# Mutating a nanobody against a DUF167 domain protein

A phenylalanine in a loop was the only aromatic residue of this site, which also took in a helix bearing two acidic side chains and strands presenting an arginine and a leucine. The target was a DUF167 domain-containing protein, possibly just one domain of it. All structures and binding effects here were predicted by a model, and none is an experimental finding.

Target sequence: MMVRNEYASQLTACVKDNRVHVKAKPNARKTAINKIEDGVVYIDVAAPPEDGKANDEIERFLSKATGKRASIKSGFTGKEKTILLS

Starting nanobody: QVQLVESGGGLVQTGGSLRLSCAASGRTFIIKVMGWFRQAPGKEREFVSSIHLYYGKTFYANSVKGRFTISRDNAKNTVYLQMNSLKAEDTAVYYCAAKDIWSGGIRSESEVDYWGQGTQVTVSS

Modelled complex:
């Protein structure tokens, strides 16, 4: 809730054509937006990168933060990802 | 929000082959794993096979290993179950199943988020 409010307007500004670009850092202690630069949302992810676990955490976090269904559209195995918000 | 429609069922003799198809529609980009379950009359629905749509990893029930092959065509949002060397014990309604979680696969009903309507496969001697 607090994290959502702190970045809500900045996150909304990054959304184009229902998509947002993220760069993920897995194995963090807590899932949170680290910074937003040049339209890219840098996210610390409290999950390992293996077996799709970080992807599940990213989708959970962004769905909660945006109130929409977040789905990774590209970058399934990479740190740089495009997220569809539907 | 996701619909699964099976096809390809029918009547076949022992030793024969069938190919089942499951086409996904709707918000298909949210599903990560697809697979097949089957239910014979008077029995519990049992796992047959699954495939991760992005990683390509496959799982098979022991009773079908070496005879059945699951494959995917992501461009058509479709998975296939090639069933060879069919036996009377393979007679069942076959259900398409899907999961919207990245991690893991499908190997039990508790992991399934979406079900198809089923297609009948009957193997006669």
């Amino acid at each position: 809730m607090m994290v959502r409010n702190e970045y809500a307007s900045q996150l909304t500004a990054c959304v184009k054509d229902n998509r947002v670009h993220v760069k993920a850092k897995p194995n963090a202690r807590k899932t949170a937006i680290n910074k937003i630069e040049d339209g890219v949302v840098y996210i610390d992810v409290a999950a390992p990168p293996e077996d799709g676990k970080a992807n599940d955490e990213i989708e959970r976090f962004l769905s909660k933060a945006t109130g929409k269904r977040a789905s990774i559209k590209s970058g399934f195995t990479g740190k740089e990802k495009t997220i569809l918000l539907s | 929000q996701v619909q699964l429609v099976e096809s390809g069922g029918g009547l076949v003799q022992t030793g024969g082959s069938l190919r089942l198809s499951c086409a996904a529609s709707g918000r298909t980009f949210i599903i990560k794993v697809m697979g097949w379950f089957r239910q014979a009359p008077g029995k519990e629905r049992e796992f047959v096979s699954s495939i991760h749509l992005y990683y390509g990893k496959t799982f098979y029930a022991n009773s079908v290993k070496g005879r059945f092959t699951i494959s995917r065509d992501n461009a058509k949002n479709t998975v296939y179950l090639q069933m060879n060397s069919l036996k009377a014990e393979d007679t069942a309604v076959y259900y398409c199943a899907a999961k919207d979680i990245w991690s893991g696969g499908i190997r039990s009903e508790s992991e399934v988020d979406y079900w198809g309507q089923g297609t009948q496969v009957t193997v006669s001697s």

Numbering runs sequentially along each chain and follows no antibody scheme. In the starting model, the nanobody's CDR1 lay against the target's strands, CDR2 met the target's Phe76 and Gly52, and CDR3 reached the helix and the target's Arg69. Each mutant was built from and compared with the template, the best nanobody so far.

## Arginine 27 to asparagine, lysine 32 to glycine

Asn27 with Gly32: predicted binding deteriorated sharply versus the template, and no reliable complex emerged. In CDR1, Arg27 had only grazed the target's Ser86, whereas Lys32 had formed a salt bridge with the target's Glu59. Losing that bridge seemed the likelier cause, though the mutations were not separated.

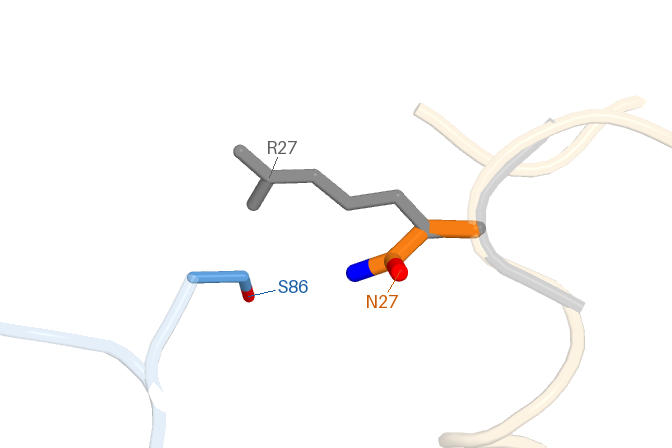
Arginine 27 to asparagine, overlaid on the template's pose near Ser86, with the old side chain gray, the new one orange and the target blue. Each close-up shows one of several predicted models, with close polar atoms joined by dashes; some don't hold up in repeat predictions, and the text doesn't count them.

## Isoleucine 101 to glycine, serine 108 to leucine

Introducing these two CDR3 mutations brought a decline in predicted binding. Position 101 brushed the target's Asp56 before and after, and position 108 made no lasting contact either way. The contacts offered no explanation, although glycine may have loosened the loop.

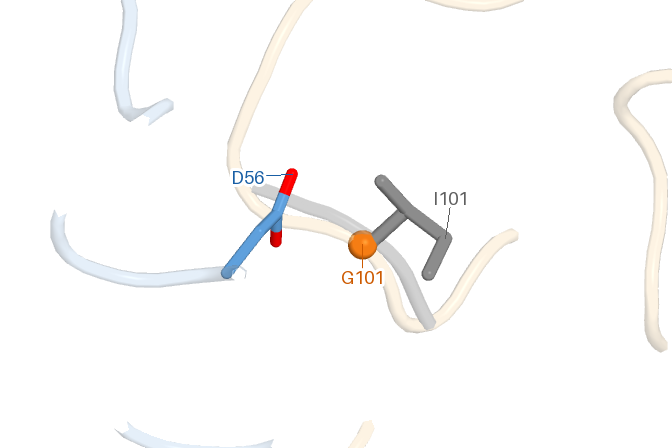
Isoleucine 101 to glycine beside the target's Asp56.

## Isoleucine 30 to arginine

The Arg30 mutant probably bound about as strongly as the template. Like isoleucine, this CDR1 arginine lay against the target's Arg69. It added a hydrogen bond to the target's Ser86 but brought two positive charges together, and the effects may have cancelled. The template stayed unchanged.

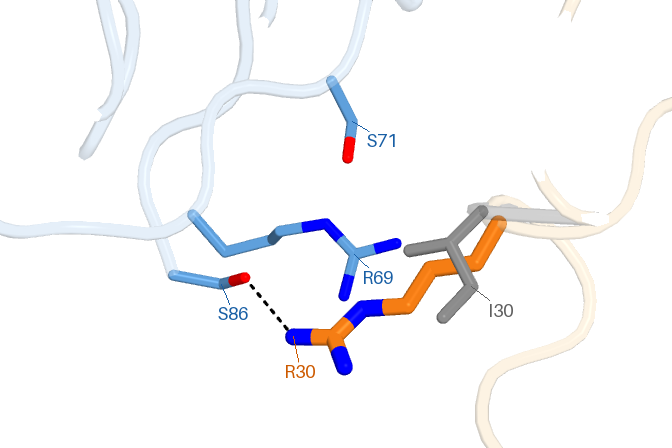
Isoleucine 30 to arginine with the target's Arg69, Ser71 and Ser86.

## Isoleucine 30 to serine, tryptophan 102 to tyrosine

This pair was likely a major setback, leaving no dependable pose. Trp102 in CDR3 had nestled against the target's Gly52, Asn55, Asp56, Ile72 and Phe76, hydrogen-bonding to Glu59 and, through its backbone, to Asp56. Tyrosine's single ring may not have spanned that surface, but serine also removed the isoleucine that had rested on the target's Arg69.

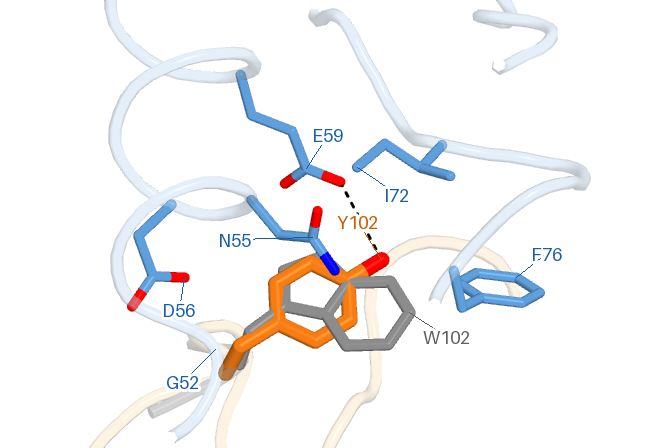
Tryptophan 102 to tyrosine among the target's Gly52, Asn55, Asp56, Glu59, Ile72 and Phe76.

## Lysine 32 to arginine, isoleucine 101 to glycine

The model suggested that these mutations left affinity lower than before. Arg32 kept the salt bridge to the target's Glu59 and escaped the lysine's closeness to the target's Arg69, while the nanobody's Ser103 gained contact with the target's Gly52. Neither change looked harmful. Gly101, still skimming the target's Asp56, had now appeared in two poorer mutants and was the natural suspect.

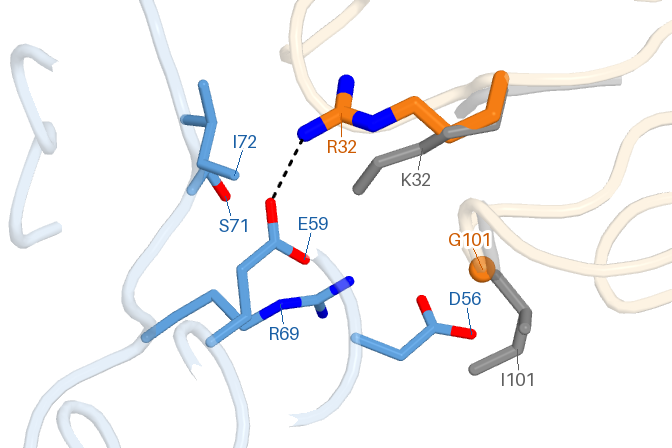
Lysine 32 to arginine and isoleucine 101 to glycine, with the target's Asp56, Glu59 and Arg69.

## Isoleucine 101 to arginine

Arg101 alone: predicted binding improved over the template. The arginine made only glancing contact with the target's Asp56, but the neighbouring Ser103 traded a hydrogen bond to Asp56 for one to the backbone of the target's Asp51. A positive charge plausibly suited this acidic patch, even without a salt bridge. This mutant became the template.

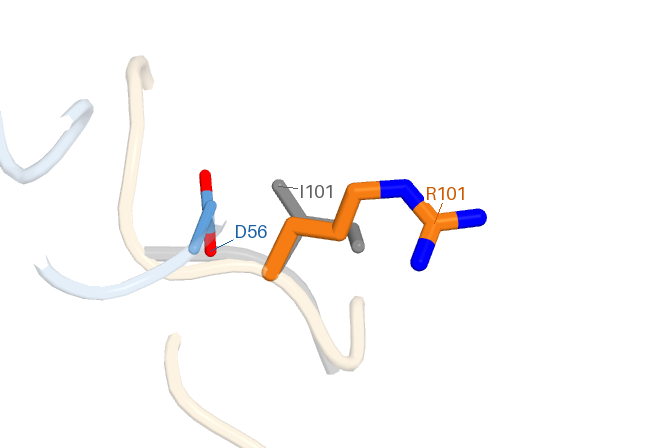
Isoleucine 101 to arginine beside the target's Asp56.

## Tyrosine 55 to leucine, serine 103 to leucine

With both leucines introduced, the result was a decline in predicted binding. In CDR2, Tyr55 now lay against the target's Phe76, whereas Leu55 merely brushed the target's Gly52 and Thr77. Leu103 leaned on the target's Asp51 and Lys53, but its side chain could not hydrogen-bond to the Asp51 backbone. Either loss could have mattered.

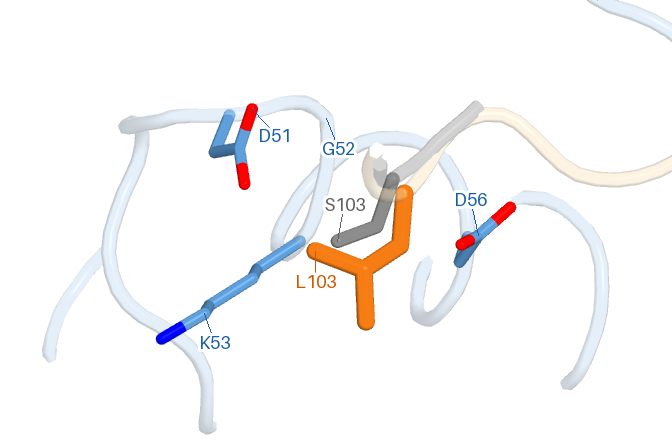
Serine 103 to leucine with the target's Asp51, Gly52, Lys53 and Asp56.

## Aspartate 100 to glutamate, glycine 104 to alanine

This CDR3 mutant probably bound far less strongly. Glu100 preserved the salt bridge to the target's Arg69, and Ala104, like glycine, hardly reached the target's Asp51. Elsewhere, Arg101 settled against the target's Asp56 while Trp102 lost its packing there, Ser103 lost its bond to the Asp51 backbone, and Phe29 lost contact with the target's Ser86. The longer acid or the less flexible alanine may have shifted the loop.

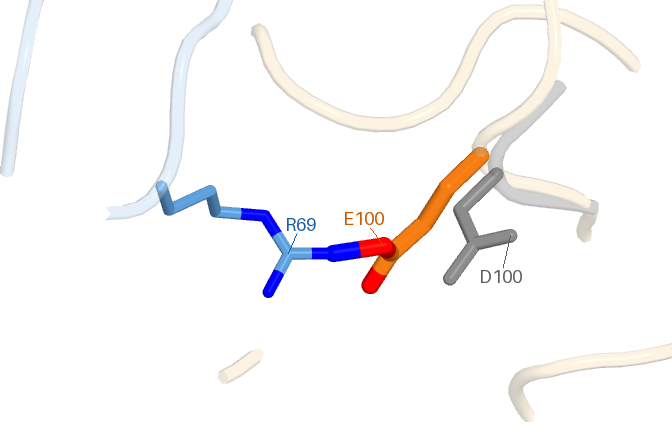
Aspartate 100 to glutamate facing the target's Arg69.

## Tyrosine 54 to leucine, serine 103 to asparagine

These mutations were likely a severe setback, and the model could not place the nanobody with confidence. Leucine removed a CDR2 ring that had rested on the target's Phe76. Asparagine remained polar, but might not have matched serine's geometry at the backbone of the target's Asp51. Their effects could not be disentangled.

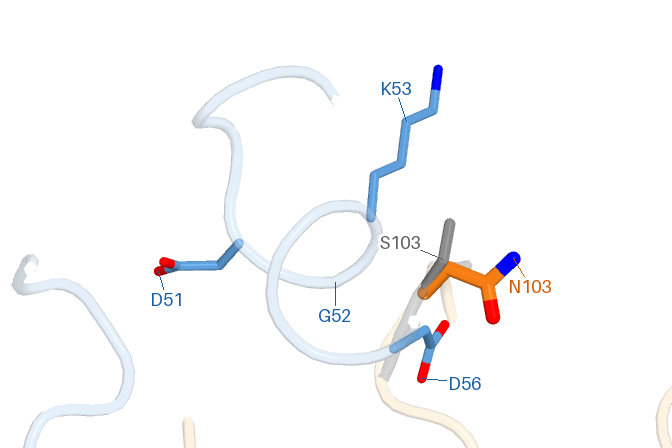
Serine 103 to asparagine near the target's Asp51, Gly52, Lys53 and Asp56.

## Isoleucine 30 to arginine, lysine 32 to arginine

The model suggested that the two arginines left affinity higher than before. Arg30 again lay along the target's Arg69 and hydrogen-bonded to Ser86, while Arg32 held the target's Glu59 without crowding Arg69. The gain came despite lost packing of Phe29 on the target's Ser86 and Trp102 on its Glu59.

Arg30 alone had been neutral on the earlier template, so moving the charge at position 32 away from Arg69 may have made it easier to accommodate. Both mutations were carried forward.

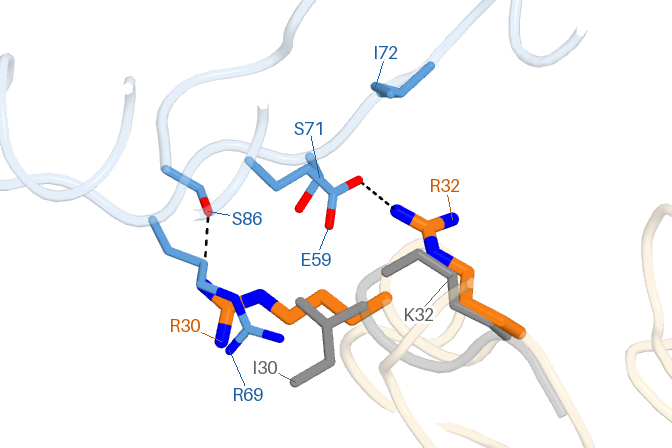
Isoleucine 30 to arginine and lysine 32 to arginine, with the target's Glu59, Arg69 and Ser86.

## Tryptophan 102 to valine, serine 103 to tyrosine

Val102 with Tyr103: predicted binding deteriorated greatly versus the template, with no credible pose. Valine could neither cover the tryptophan's broad footprint nor donate a side-chain hydrogen bond to the target's Glu59. Tyrosine added bulk where Ser103 had by now bonded to both the backbone and side chain of the target's Asp51. Both replacements of Trp102 had unsettled the pose, though neither came alone.

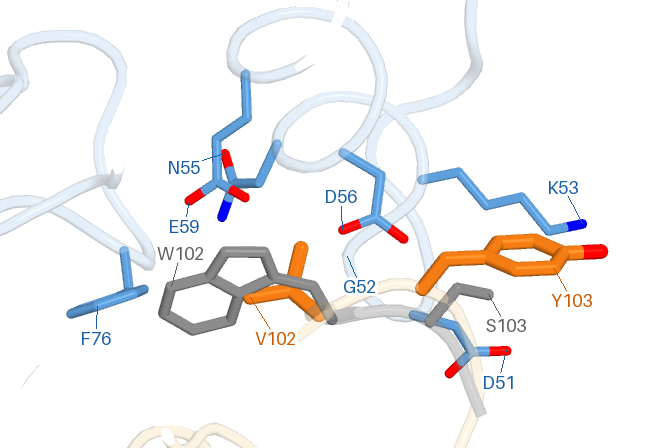
Tryptophan 102 to valine and serine 103 to tyrosine, with target residues including Asp51, Asp56, Glu59 and Phe76.

## Arginine 27 to lysine, serine 103 to histidine

Introducing this pair gave an improvement in predicted binding. Lys27 gave up a faint touch on the target's Ser86. His103 lost serine's bond to the side chain of the target's Asp51, but kept the bond to its backbone, lay against both Asp51 and Lys53, and retained its own backbone bond to Asp56. Combining packing with hydrogen bonding made histidine the more plausible contributor, though it was not tested alone. Both mutations entered the template.

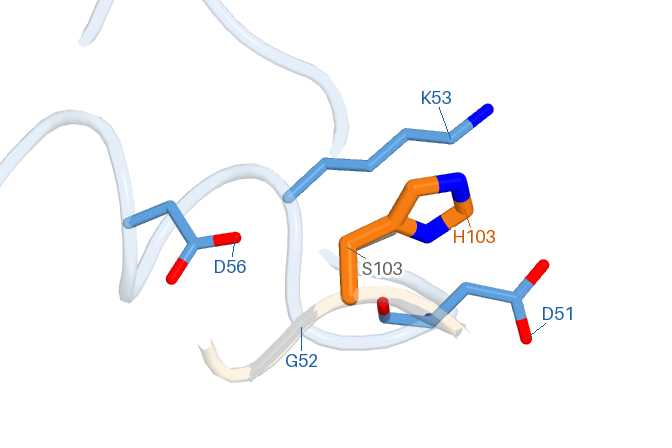
Serine 103 to histidine with the target's Asp51, Gly52, Lys53 and Asp56.

## Tyrosine 54 to leucine, tyrosine 114 to lysine

This mutant probably bound much less strongly. Leu54 still touched the target's Phe76, but the neighbouring Tyr55 no longer did, hinting that the two tyrosines worked together. In CDR3, Lys114 lost tyrosine's slight contact with the target's Arg69 and added a potentially repulsive charge, so it may have shared responsibility.

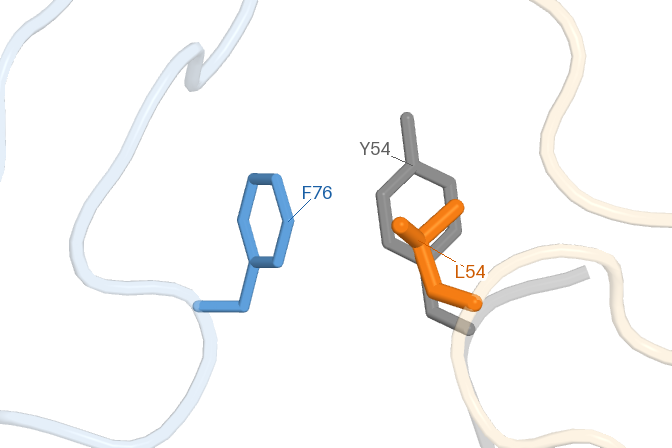
Tyrosine 54 to leucine against the target's Phe76.

## Aspartate 100 to tryptophan

Trp100 was likely a setback. The aspartate's salt bridge with the target's Arg69 gave way to a marginal contact. Tryptophan can stack on arginine, but here it apparently could not substitute for the opposite charge.

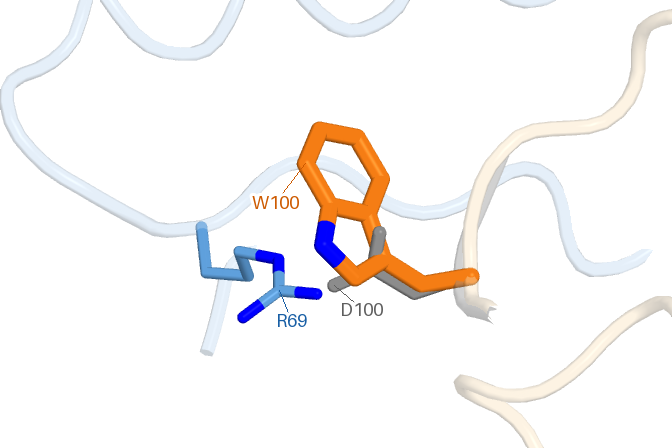
Aspartate 100 to tryptophan near the target's Arg69.

## Arginine 30 to isoleucine, histidine 103 to arginine

The model suggested that this pair left affinity far lower than before. Restoring Ile30 relieved the like-charge pairing with the target's Arg69 but forfeited the hydrogen bond to Ser86. Arg103 stayed against the target's positively charged Lys53 and lost histidine's packing and hydrogen bond at Asp51. A new backbone bond from the nanobody's Gly104 to Asp51 evidently did not make up for these losses.

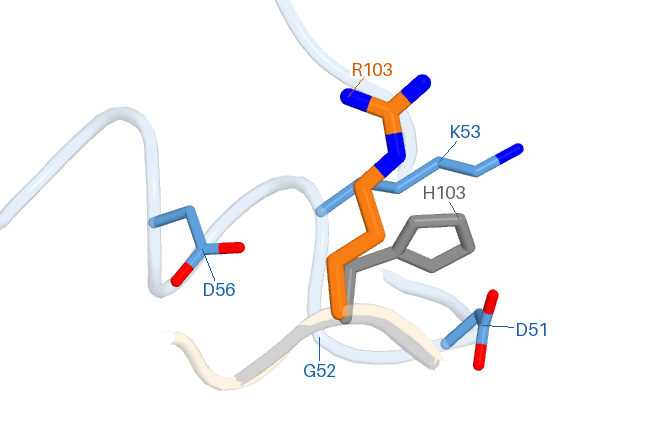
Histidine 103 to arginine with the target's Asp51, Gly52, Lys53 and Asp56.

## Arginine 32 to tyrosine

Tyr32 alone: predicted binding deteriorated steeply versus the template, and no trustworthy pose remained. An uncharged ring could not form the salt bridge with the target's Glu59. Together with the earlier glycine mutant, this argued for a positive charge here.

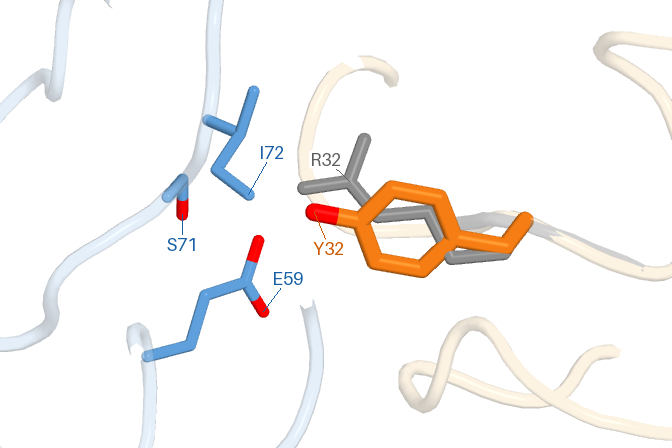
Arginine 32 to tyrosine, overlaid on the template's pose near the target's Glu59, Ser71 and Ile72.

## Phenylalanine 29 to leucine

Introducing leucine produced a large decline in predicted binding. Phe29 in CDR1 had rested on the target's Ser71 and Leu84, whereas Leu29 only skimmed Lys73 and Leu84. Hydrophobicity alone seemed insufficient, and the broad, flat ring probably fitted the strands better.

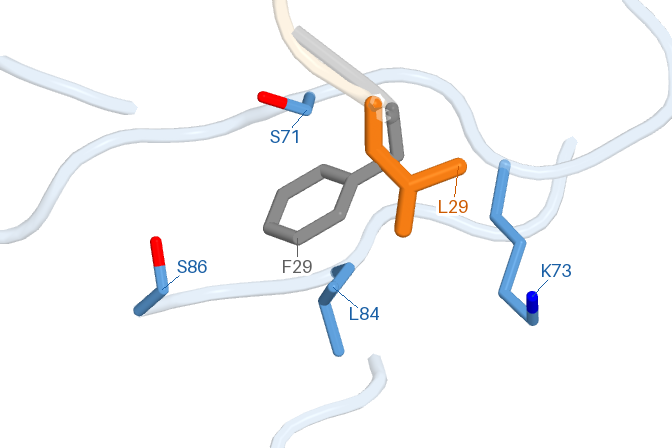
Phenylalanine 29 to leucine with the target's Ser71, Lys73, Leu84 and Ser86.

## What the target wanted from a binder

The best design carried Lys27, Arg30, Arg32, Arg101 and His103. It was predicted to bind far better than the starting nanobody, with a confidently modelled interface.

Final nanobody: QVQLVESGGGLVQTGGSLRLSCAASGKTFRIRVMGWFRQAPGKEREFVSSIHLYYGKTFYANSVKGRFTISRDNAKNTVYLQMNSLKAEDTAVYYCAAKDRWHGGIRSESEVDYWGQGTQVTVSS

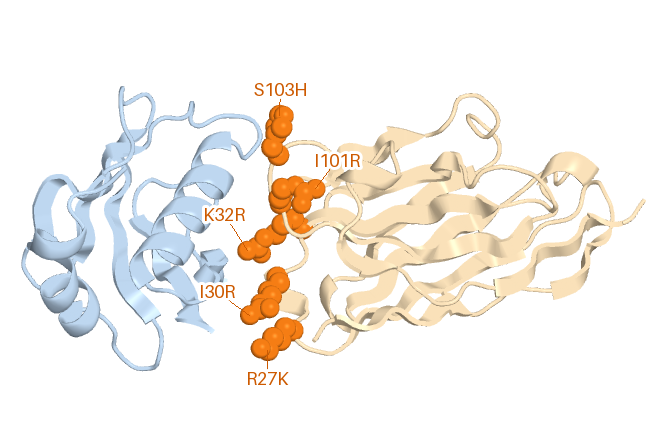
The final complex, with the target pale blue, the nanobody pale orange and the side chains that differ from the start as orange spheres.

The predictions favored aromatic rings at four nanobody positions: Phe29 on the target's Ser71 and Leu84, Tyr54 and Tyr55 on its Phe76, and Trp102 between its helix, Ile72 and Phe76. They also favored complementary charges, with Arg32 facing the target's Glu59, Asp100 facing its Arg69, and Arg101 near its Asp56. Position 103 did best with histidine, which both packed and hydrogen-bonded at the target's Asp51. Arg30, reaching the target's Ser86, was favored in company with Arg32.

On the same predictions, the changes to avoid were shrinking those rings, removing either salt bridge, and placing glycine at position 101 or added bulk at positions 100 and 104. The single mutations at positions 29, 32, 100 and 101 gave the firmest evidence, while the other preferences were inferred from paired changes.